Engineer: The target is a bacterial protein containing a HEPN domain, a compact helical fold. The binder is a minibinder of 82 residues. What does the site look like?
Target sequence: MNLLTLEWVEKAEGDLVTARREYHARKSPNYDAVCFHTQQAAEKYLKAFLQERGNPIPRVHSLIELLAIISNHDASFMLIQADLNLMEGYGVQFRYPGFSADKAEAKAALLAAERVCSFVRVKLNL
Starting binder sequence: SKKDKEQKVLKYLEFMYKYLKNQKAAQVDWLEELEEDAEEGDDGDDEDYEEDKKDLEDQIDELDDQLKDVEKQIKEQEKKLQ

Folding the sequences together gives this model.
Amino acid sequence: MNLLTLEWVEKAEGDLVTARREYHARKSPNYDAVCFHTQQAAEKYLKAFLQERGNPIPRVHSLIELLAIISNHDASFMLIQADLNLMEGYGVQFRYPGFSADKAEAKAALLAAERVCSFVRVKLNL
Amino acid sequence: SKKDKEQKVLKYLEFMYKYLKNQKAAQVDWLEELEEDAEEGDDGDDEDYEEDKKDLEDQIDELDDQLKDVEKQIKEQEKKLQ
């Protein structure tokens, strides 16, 4: 595996661990942070896949735009489209007043991120 | 050809098996971590812990059921290719 690919994966795993631990926090869990880190994990895993293919890493944060780029090379990634749609925008959405995640939204985001990360791990032979 | 199509179905099923196995491994790791944190801390109530634990256990059980189903489909598909 490319060393840069491994670095993307390590950063993505860090976000996933952070989201998971925050979701299960016993006092005052920050569900906005859970949603943010799930989107970050998914984004970095998609960029890890592009890195391993030898593609330039696009300067985009949209999961759906990354999916469109990737699906031109591997259409099976459409299997995770719904999970990516769910997290789309979570990198910025909860920074604004009036937008807060609850536990149910954070749980859905965490499960979606777990599925996305697992899918890409298998694609990367991890 | 029909044999080529059946081989593609088998490869898809094998990918799905690996994918579900990877998901299960991750959920088992999280269940273990949740249980370890509960032993160290007493800063949440038991109801939240039991809910989170049950959710993880239910997810693992569902993944086990899906793995059994995919394994059965793999065996059936392998017979078609004999």

Analyst: The site is mostly helical and rich in positive charge. R20, R21 and H24 lie on one target helix; K103, K107, R115, R121 and K123 add more basic groups, and R26 sits in a loop. Between them are greasy patches, notably L110, L111, F119 and V122. The starting binder lays helix 1 along much of this surface, with F15, K18, Y19, N22, W30 and L34 in contact. Helix 2 supplies acids, D52 and D55, which form salt bridges with K103 and K107. Both the structures and the verdicts on binding are computed, the verdicts from how good each modelled interface is predicted to be; nothing here has been measured.

Engineer: Start on helix 1, with Y to R at position 19. What does the swap do?

Analyst: It is expected to hurt badly, so the starting binder remains the best design so far. Y19 packs against S118 and F119 of the target. With R19, the model gives no placement firm enough to read contacts from. A likely reason is charge: arginine puts a positive group close to the target's own R115.

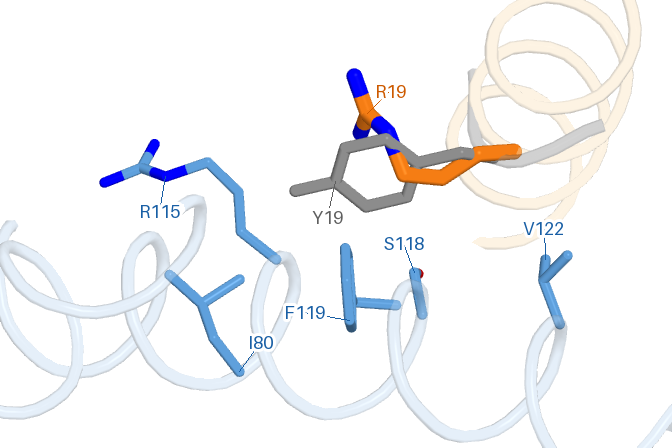
Close-up of Y to R at position 19, the variant laid onto the earlier design's pose, with the old side chain gray, the new one orange and target residues I80, R115, S118, F119 and V122 blue. These views use one predicted model apiece and draw its polar contacts as dashes; the text follows the consensus of the predictions, so the two can differ.

Engineer: The next candidate changes two helix 1 positions together: Y to N at position 19 and N to Y at position 22. In effect, the tyrosine and asparagine trade places. Does the site tolerate that?

Analyst: The prediction says no: this is a far poorer predicted binder, and neither swap is kept. Originally Y19 covers S118 and F119, while N22 hydrogen-bonds to S118 and R121 and also packs on V122. After the exchange, neither residue has a reliable modelled position. Perhaps the small, polar asparagine is a poor match for F119, but the two swaps came together, so the blame can't be divided.

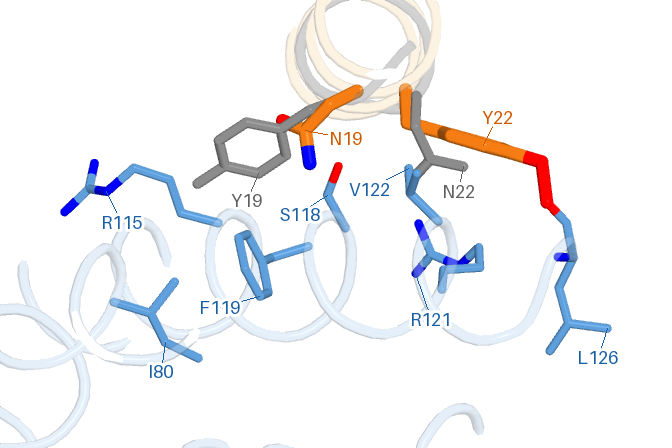
Close-up of Y to N at position 19 and N to Y at position 22, with target residues I80, R115, S118, F119, R121, V122 and L126.

Engineer: Further along helix 1, take W to Y at position 30, paired with D to A at position 45 in the loop between the helices. One aromatic replaces another, and an acid is removed.

Analyst: This candidate falls far behind in the prediction, and the best design so far stands. The contacts don't explain why. W30 packs on the target's R20; Y30 still does, and adds H24 and L110 along with a hydrogen bond to H24. Q23 of the binder also gains contact with R115. D45 makes only a slight contact with R26, which A45 loses. More listed contacts, then, don't guarantee a better prediction, and which swap does the harm is unclear.

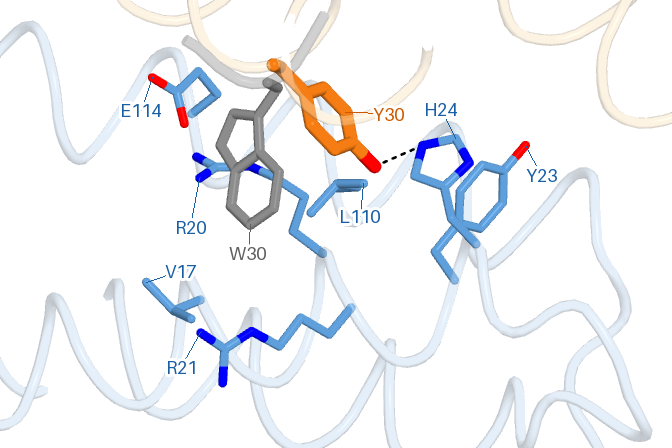
Close-up of W to Y at position 30, with target residues V17, R20, R21, Y23, H24, L110 and E114.

Engineer: Now N to R at position 22, together with Y to W at position 49, near the start of helix 2.

Analyst: Affinity is expected to drop sharply, and both swaps are discarded. R22 still packs on R121 and V122, and its side chain hydrogen-bonds to the backbone of L126. What disappears is N22's pair of hydrogen bonds to S118 and R121. Placing a positive side chain against R121 probably costs something, since like charges repel. Y49 has no steady contact with the target, whereas W49 packs on R26, a gain that evidently doesn't rescue the candidate.

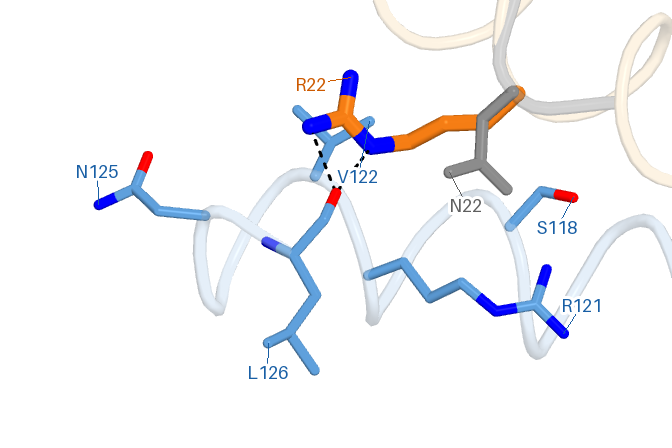
Close-up of N to R at position 22, with target residues S118, R121, V122, N125 and L126.

Engineer: Over to helix 2, with a single swap: D to L at position 52. What happens when the acid becomes a greasy side chain?

Analyst: It is a much poorer predicted binder, so D52 stays. The aspartate hydrogen-bonds to H24 and forms a salt bridge with K103. L52 packs on Y23 instead, and the binder's W30 also picks up Y23. The likely problem is that leucine has no charge with which to answer K103.

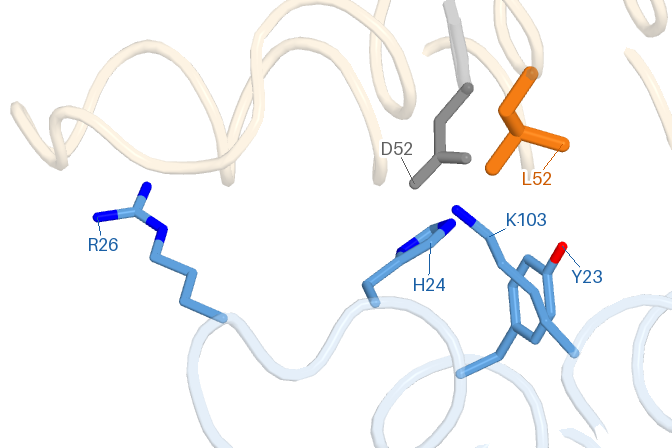
Close-up of D to L at position 52, with target residues Y23, H24, R26 and K103.

Engineer: Back on helix 1, consider K to Y at position 18, on its own.

Analyst: This one is expected to reduce affinity, though less drastically than the swaps so far. The best design so far keeps K18. Both K18 and Y18 pack on the target's V122, so the direct contact survives. The recorded loss is next door, where N22 no longer packs on R121. That may contribute, but the contacts give no full explanation.

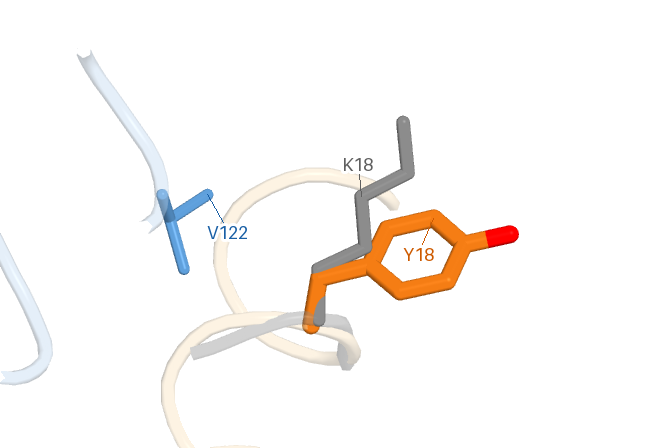
Close-up of K to Y at position 18, with target residue V122.

Engineer: Position 52 again, this time with the charge reversed: D to K, alongside E to Q at position 51.

Analyst: The candidate comes out far behind in the prediction, and neither swap is carried forward. E51 has no steady contact with the target to begin with, while D52 holds H24 and K103. In the variant, neither new side chain can be placed with confidence. Lysine at 52 would set positive against positive near K103, a plausible reason for the fall, though the E51 swap came along with it.

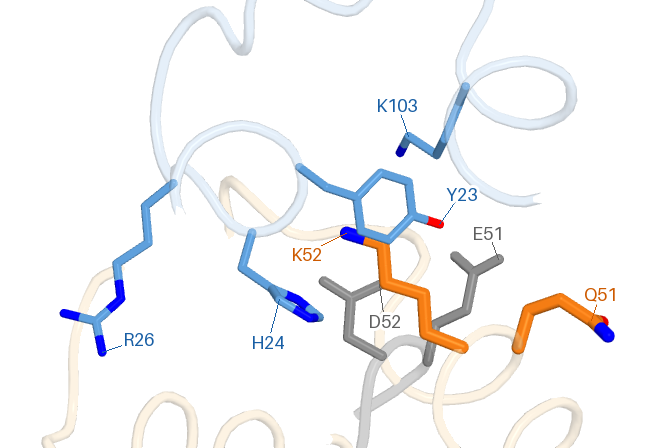
Close-up of D to K at position 52 and E to Q at position 51, with target residues Y23, H24, R26 and K103.

Engineer: Position 22 returns too, with N to T, plus Y to N at position 49.

Analyst: It is a poorer predicted binder, by a plain margin rather than a huge one, and N22 and Y49 remain. T22 packs only on S118, giving up the hydrogen bonds to S118 and R121 and the contact with V122. Threonine is smaller, which may be why it reaches less of the site. Position 49 touches nothing steadily before or after. New contacts do appear elsewhere: Q23 with R115, W30 with Y23, and a hydrogen bond from D52 to Y23. They don't make up the difference.

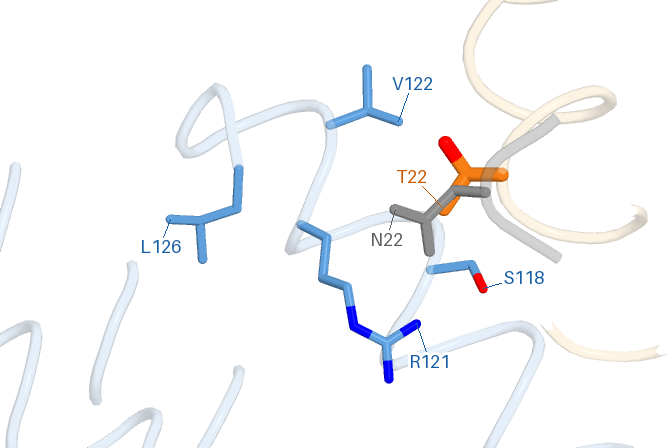
Close-up of N to T at position 22, with target residues S118, R121, V122 and L126.

Engineer: Y to D at position 19 would put a negative charge near R115. Does that help?

Analyst: No, it is expected to hurt a great deal, and Y19 is retained. The tyrosine's packing on S118 and F119 has no dependable replacement in the model. Aspartate is short and charged, so it probably can't cover F119, whatever attraction R115 might offer.

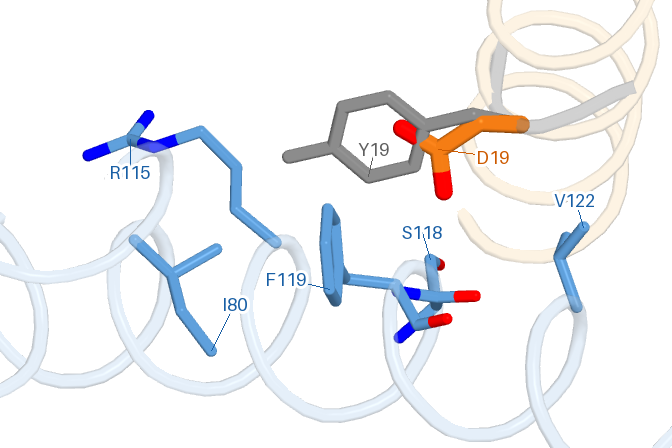
Close-up of Y to D at position 19, the variant laid onto the earlier design's pose, with target residues I80, R115, S118, F119 and V122.

Engineer: Next come K to L at position 18 and D to W at position 43, the latter in the loop between the helices.

Analyst: Together they are expected to enhance affinity, and both are carried forward into a new best design so far. L18 packs on V122 as K18 did, now greasy against greasy. D43 only grazes R26, whereas W43 packs on it. Y19 and Q23 also gain contact with R115. The broad tryptophan probably covers R26 better than a short aspartate, but the benefit can't be split between the two swaps.

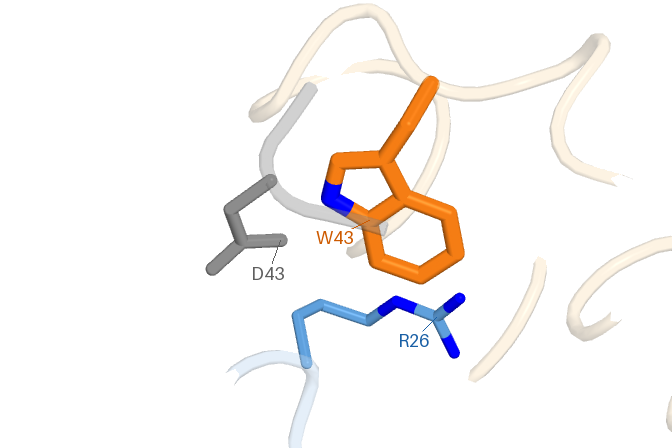
Close-up of D to W at position 43, the old binder laid onto the new pose, with target residue R26.

Engineer: Building on that, trim two neighbors on helix 1: L to V at position 18 and Y to F at position 19. Both are modest changes on paper.

Analyst: The prediction puts this candidate far behind, so L18 and Y19 stay. Before the change, L18 packs on V122, and Y19 packs on R115, S118 and F119. Afterward, neither position has a trustworthy modelled contact. Valine is smaller than leucine and phenylalanine lacks tyrosine's polar hydroxyl, so either loss could matter. The pair doesn't reveal which one does.

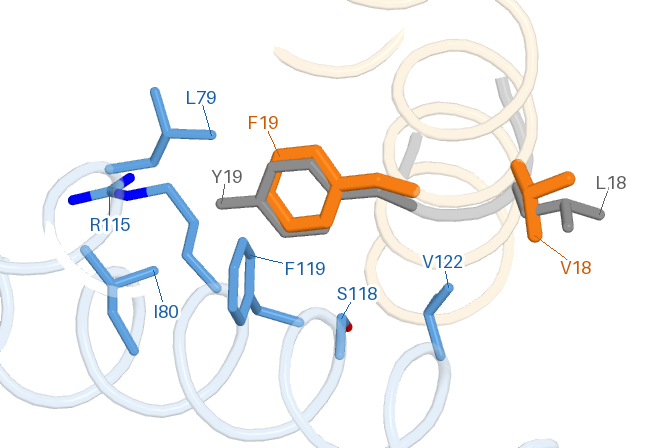
Close-up of L to V at position 18 and Y to F at position 19, with target residues L79, I80, R115, S118, F119 and V122.

Engineer: Then L to M at position 34 on helix 1, with D to Q at position 55 on helix 2.

Analyst: Affinity is expected to fall steeply, and the best design so far is unchanged. M34 still packs on H24, just as L34 does. At position 55, the aspartate's salt bridge with K107 gives way to a hydrogen bond from Q55. Losing a negative charge opposite a lysine is a reasonable suspect. However, the binder's E33 also loses its salt bridge with R21 and W43 its packing on R26, so the damage is spread out and can't be pinned on one swap.

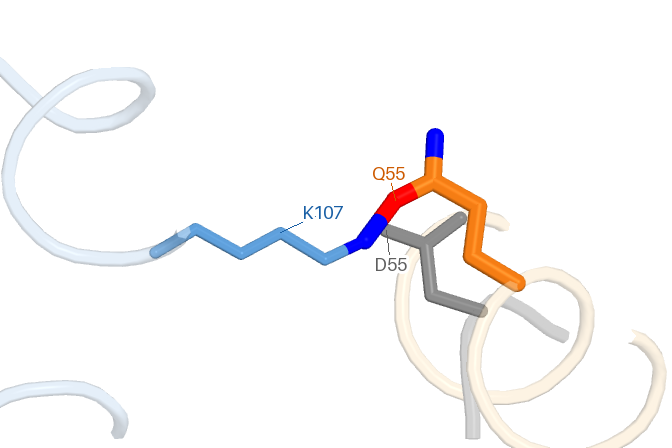
Close-up of D to Q at position 55, with target residue K107.

Engineer: A single, small-looking swap now: A to V at position 26, midway along helix 1.

Analyst: It is a far poorer predicted binder, and A26 is kept. The alanine packs on the target's E114, while V26 has no pose reliable enough to interpret. The extra bulk may not fit where the helix runs close to the target.

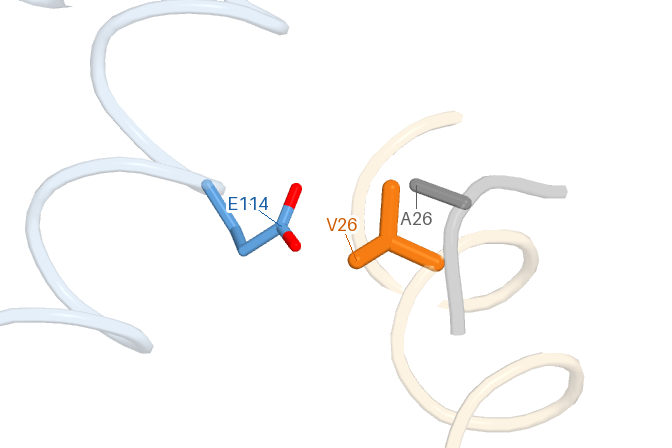
Close-up of A to V at position 26, with target residue E114.

Engineer: Position 19 once more, with Y to W. It stays aromatic but gets larger.

Analyst: This swap comes out far ahead in the prediction and becomes part of the best design so far. W19 keeps Y19's packing on R115, S118 and F119, then extends to L79 and I80. Its side chain also hydrogen-bonds to the backbone of R115. Nearby, N22 packs on V122, Q27 hydrogen-bonds to R20 and W30 reaches V17. As the only change, W19 can take the credit, probably because its larger aromatic surface covers more of this greasy patch.

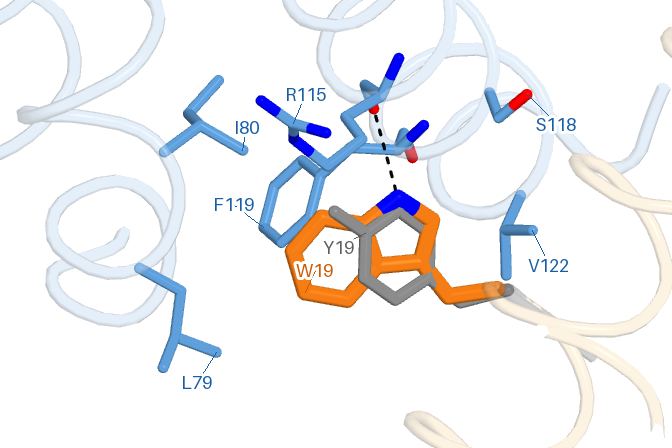
Close-up of Y to W at position 19, with target residues L79, I80, R115, S118, F119 and V122.

Engineer: If a bigger aromatic matters there, what about a smaller one in the loop: W to Y at position 43?

Analyst: It is expected to reduce affinity by a plain margin, so W43 stays. The tryptophan packs on R26, but Y43 makes only glancing contact with R26 and H24. D46 of the binder loses its salt bridge with R26, and W30 lets go of V17. The smaller ring probably covers R26 less well.

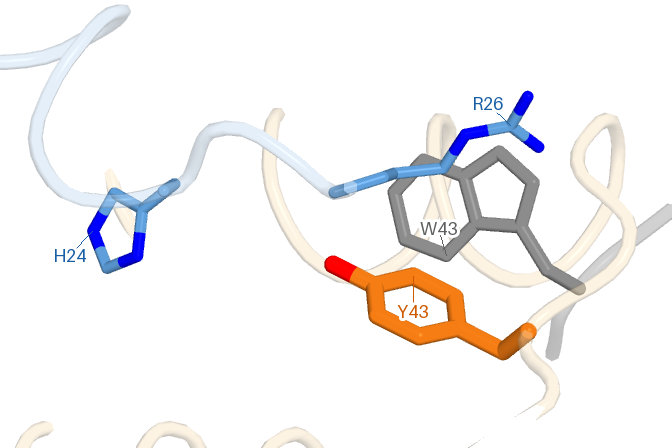
Close-up of W to Y at position 43, with target residues H24 and R26.

Engineer: Now two helix 1 swaps to the same small residue: W to T at position 30 and L to T at position 34.

Analyst: The candidate is predicted to bind far less well, and both original residues remain. W30 packs on V17 and R20, and L34 on H24. T30 reaches only H24, T34 hardly meets it, and Q27 loses its hydrogen bond to R20. Two large nonpolar side chains have become small ones, which likely leaves this stretch thinly covered. The separate costs are unknown.

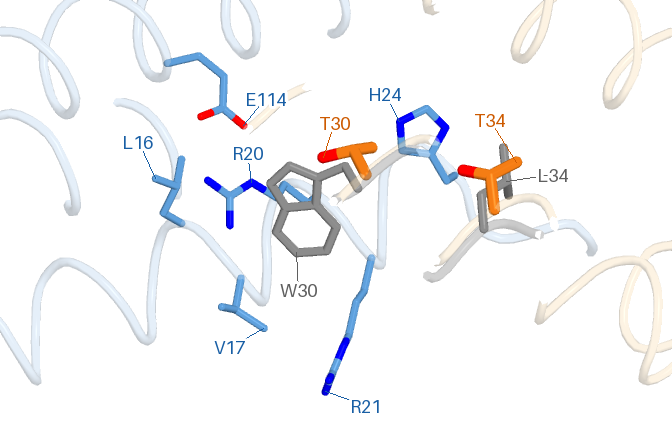
Close-up of W to T at position 30 and L to T at position 34, with target residues L16, V17, R20, R21, H24 and E114.

Engineer: With tryptophan in place at position 19, try W to E there.

Analyst: That is expected to hurt severely, and W19 is retained. Its packing on L79, I80, R115, S118 and F119 goes, as does the hydrogen bond to the backbone of R115, and E19 has no settled position in the model. A charged side chain is probably a poor partner for L79, I80 and F119, even with R115 nearby.

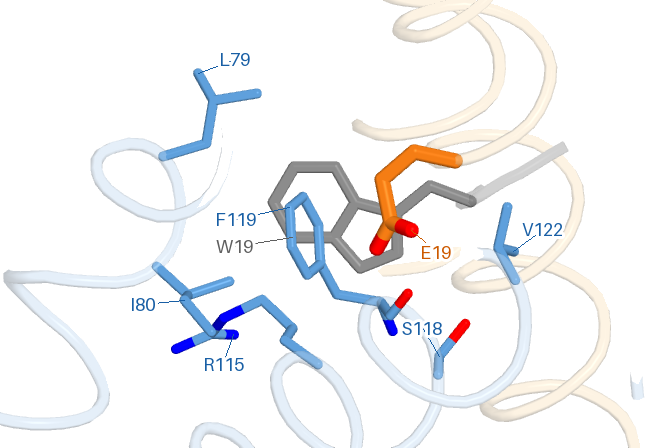
Close-up of W to E at position 19, with target residues L79, I80, R115, S118, F119 and V122.

Engineer: Two more on helix 1: Q to M at position 23 and A to S at position 26.

Analyst: The pair is a better predicted binder, and both swaps join the best design so far. Q23 packs on R115; M23 does too, and adds S118. A26 simply packs on E114, while S26 hydrogen-bonds through its side chain to R20 and E114 and through its backbone to R20. W30 shifts its contacts, losing V17 but gaining L110 and H24, with a hydrogen bond to the latter. Two other links go: Q27 with R20, and E33 with R21. Serine is small and polar, which probably suits the space beside R20 and E114, but the gain belongs to the pair.

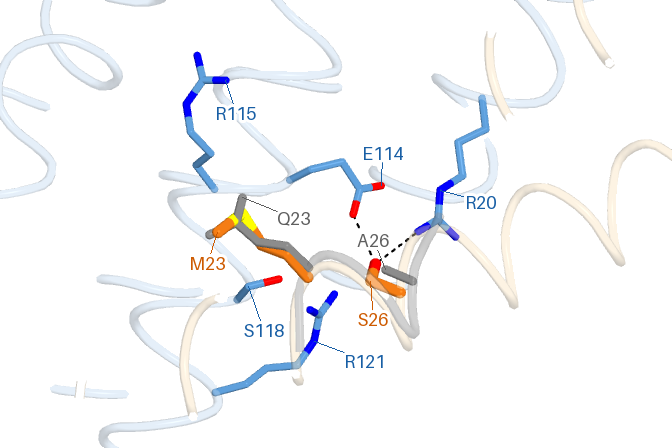
Close-up of Q to M at position 23 and A to S at position 26, with target residues R20, E114, R115, S118 and R121.

Engineer: And D to Y at position 48, at the start of helix 2?

Analyst: It makes essentially no difference to predicted affinity, and D48 is kept. Both aspartate and tyrosine only skim the target's R26, so there is little contact to gain or lose.

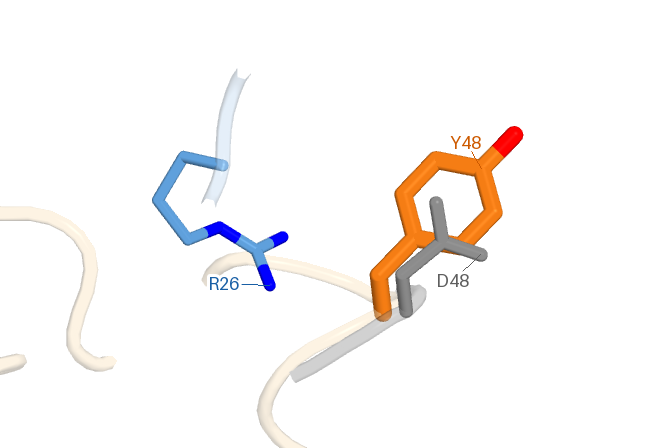
Close-up of D to Y at position 48, with target residue R26.

Engineer: Which design finishes as the overall best, and how does it compare with the start?

Analyst: It is the one carrying L18, W19, M23, S26 and W43, and it is a far better predicted binder than the starting design.
Final binder sequence: SKKDKEQKVLKYLEFMYLWLKNMKASQVDWLEELEEDAEEGDWGDDEDYEEDKKDLEDQIDELDDQLKDVEKQIKEQEKKLQ

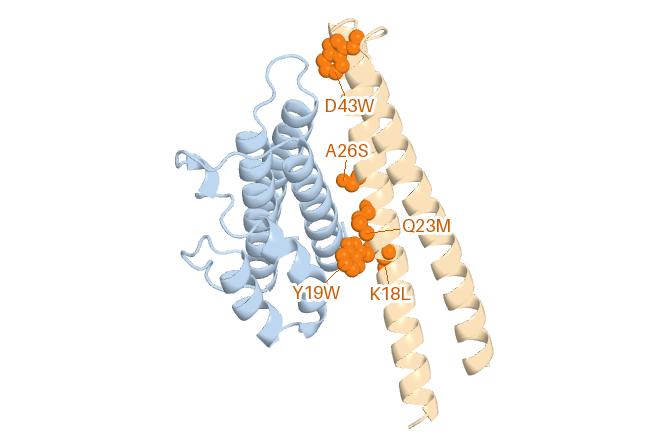
The whole final complex, with the target in pale blue, the binder in pale orange and the side chains that differ from the start as orange spheres.

Engineer: So what does this target want from a binder?

Analyst: The predictions favor a broad aromatic at position 19 above all. Tryptophan there covers L79, I80, R115, S118 and F119, and beats tyrosine as a single swap. Arginine, aspartate and glutamate all fail badly there on their own, so charge is best avoided.

Around that anchor, helix 1 wants a close fit. F15 packs on F119, V122 and K123. Leucine at 18 sits against V122; it arrived with W43, so its own share is uncertain, but tyrosine alone at 18 is predicted to hurt. Asparagine at 22 hydrogen-bonds to S118 and R121, and tyrosine, arginine and threonine all come out behind, though each came with another swap. Position 26 should stay small: valine alone hurts, while serine does well alongside M23.

Farther along, keep W30 and L34 over R20, H24 and L110. Every candidate that altered either one is predicted to be far worse, but always with a second change in play.

The basic rim calls for acids. D52 answers K103, R26 and H24, and replacing it with leucine alone is expected to be costly; lysine, tested with another swap, does no better. D55 pairs with K107, E33 with R20, D37 with R21 and D46 with R26. Of these four, only D55 was tested, and not alone. In the loop, tryptophan at 43 covers R26 better than tyrosine does. Position 48 seems free to vary, at least between aspartate and tyrosine.

In short, the predictions favor large aromatic and greasy side chains over the nonpolar patches, a small residue at 26, and acids facing the lysines and arginines. They warn against charge at 19, bulk at 26 and the loss of the acid at 52.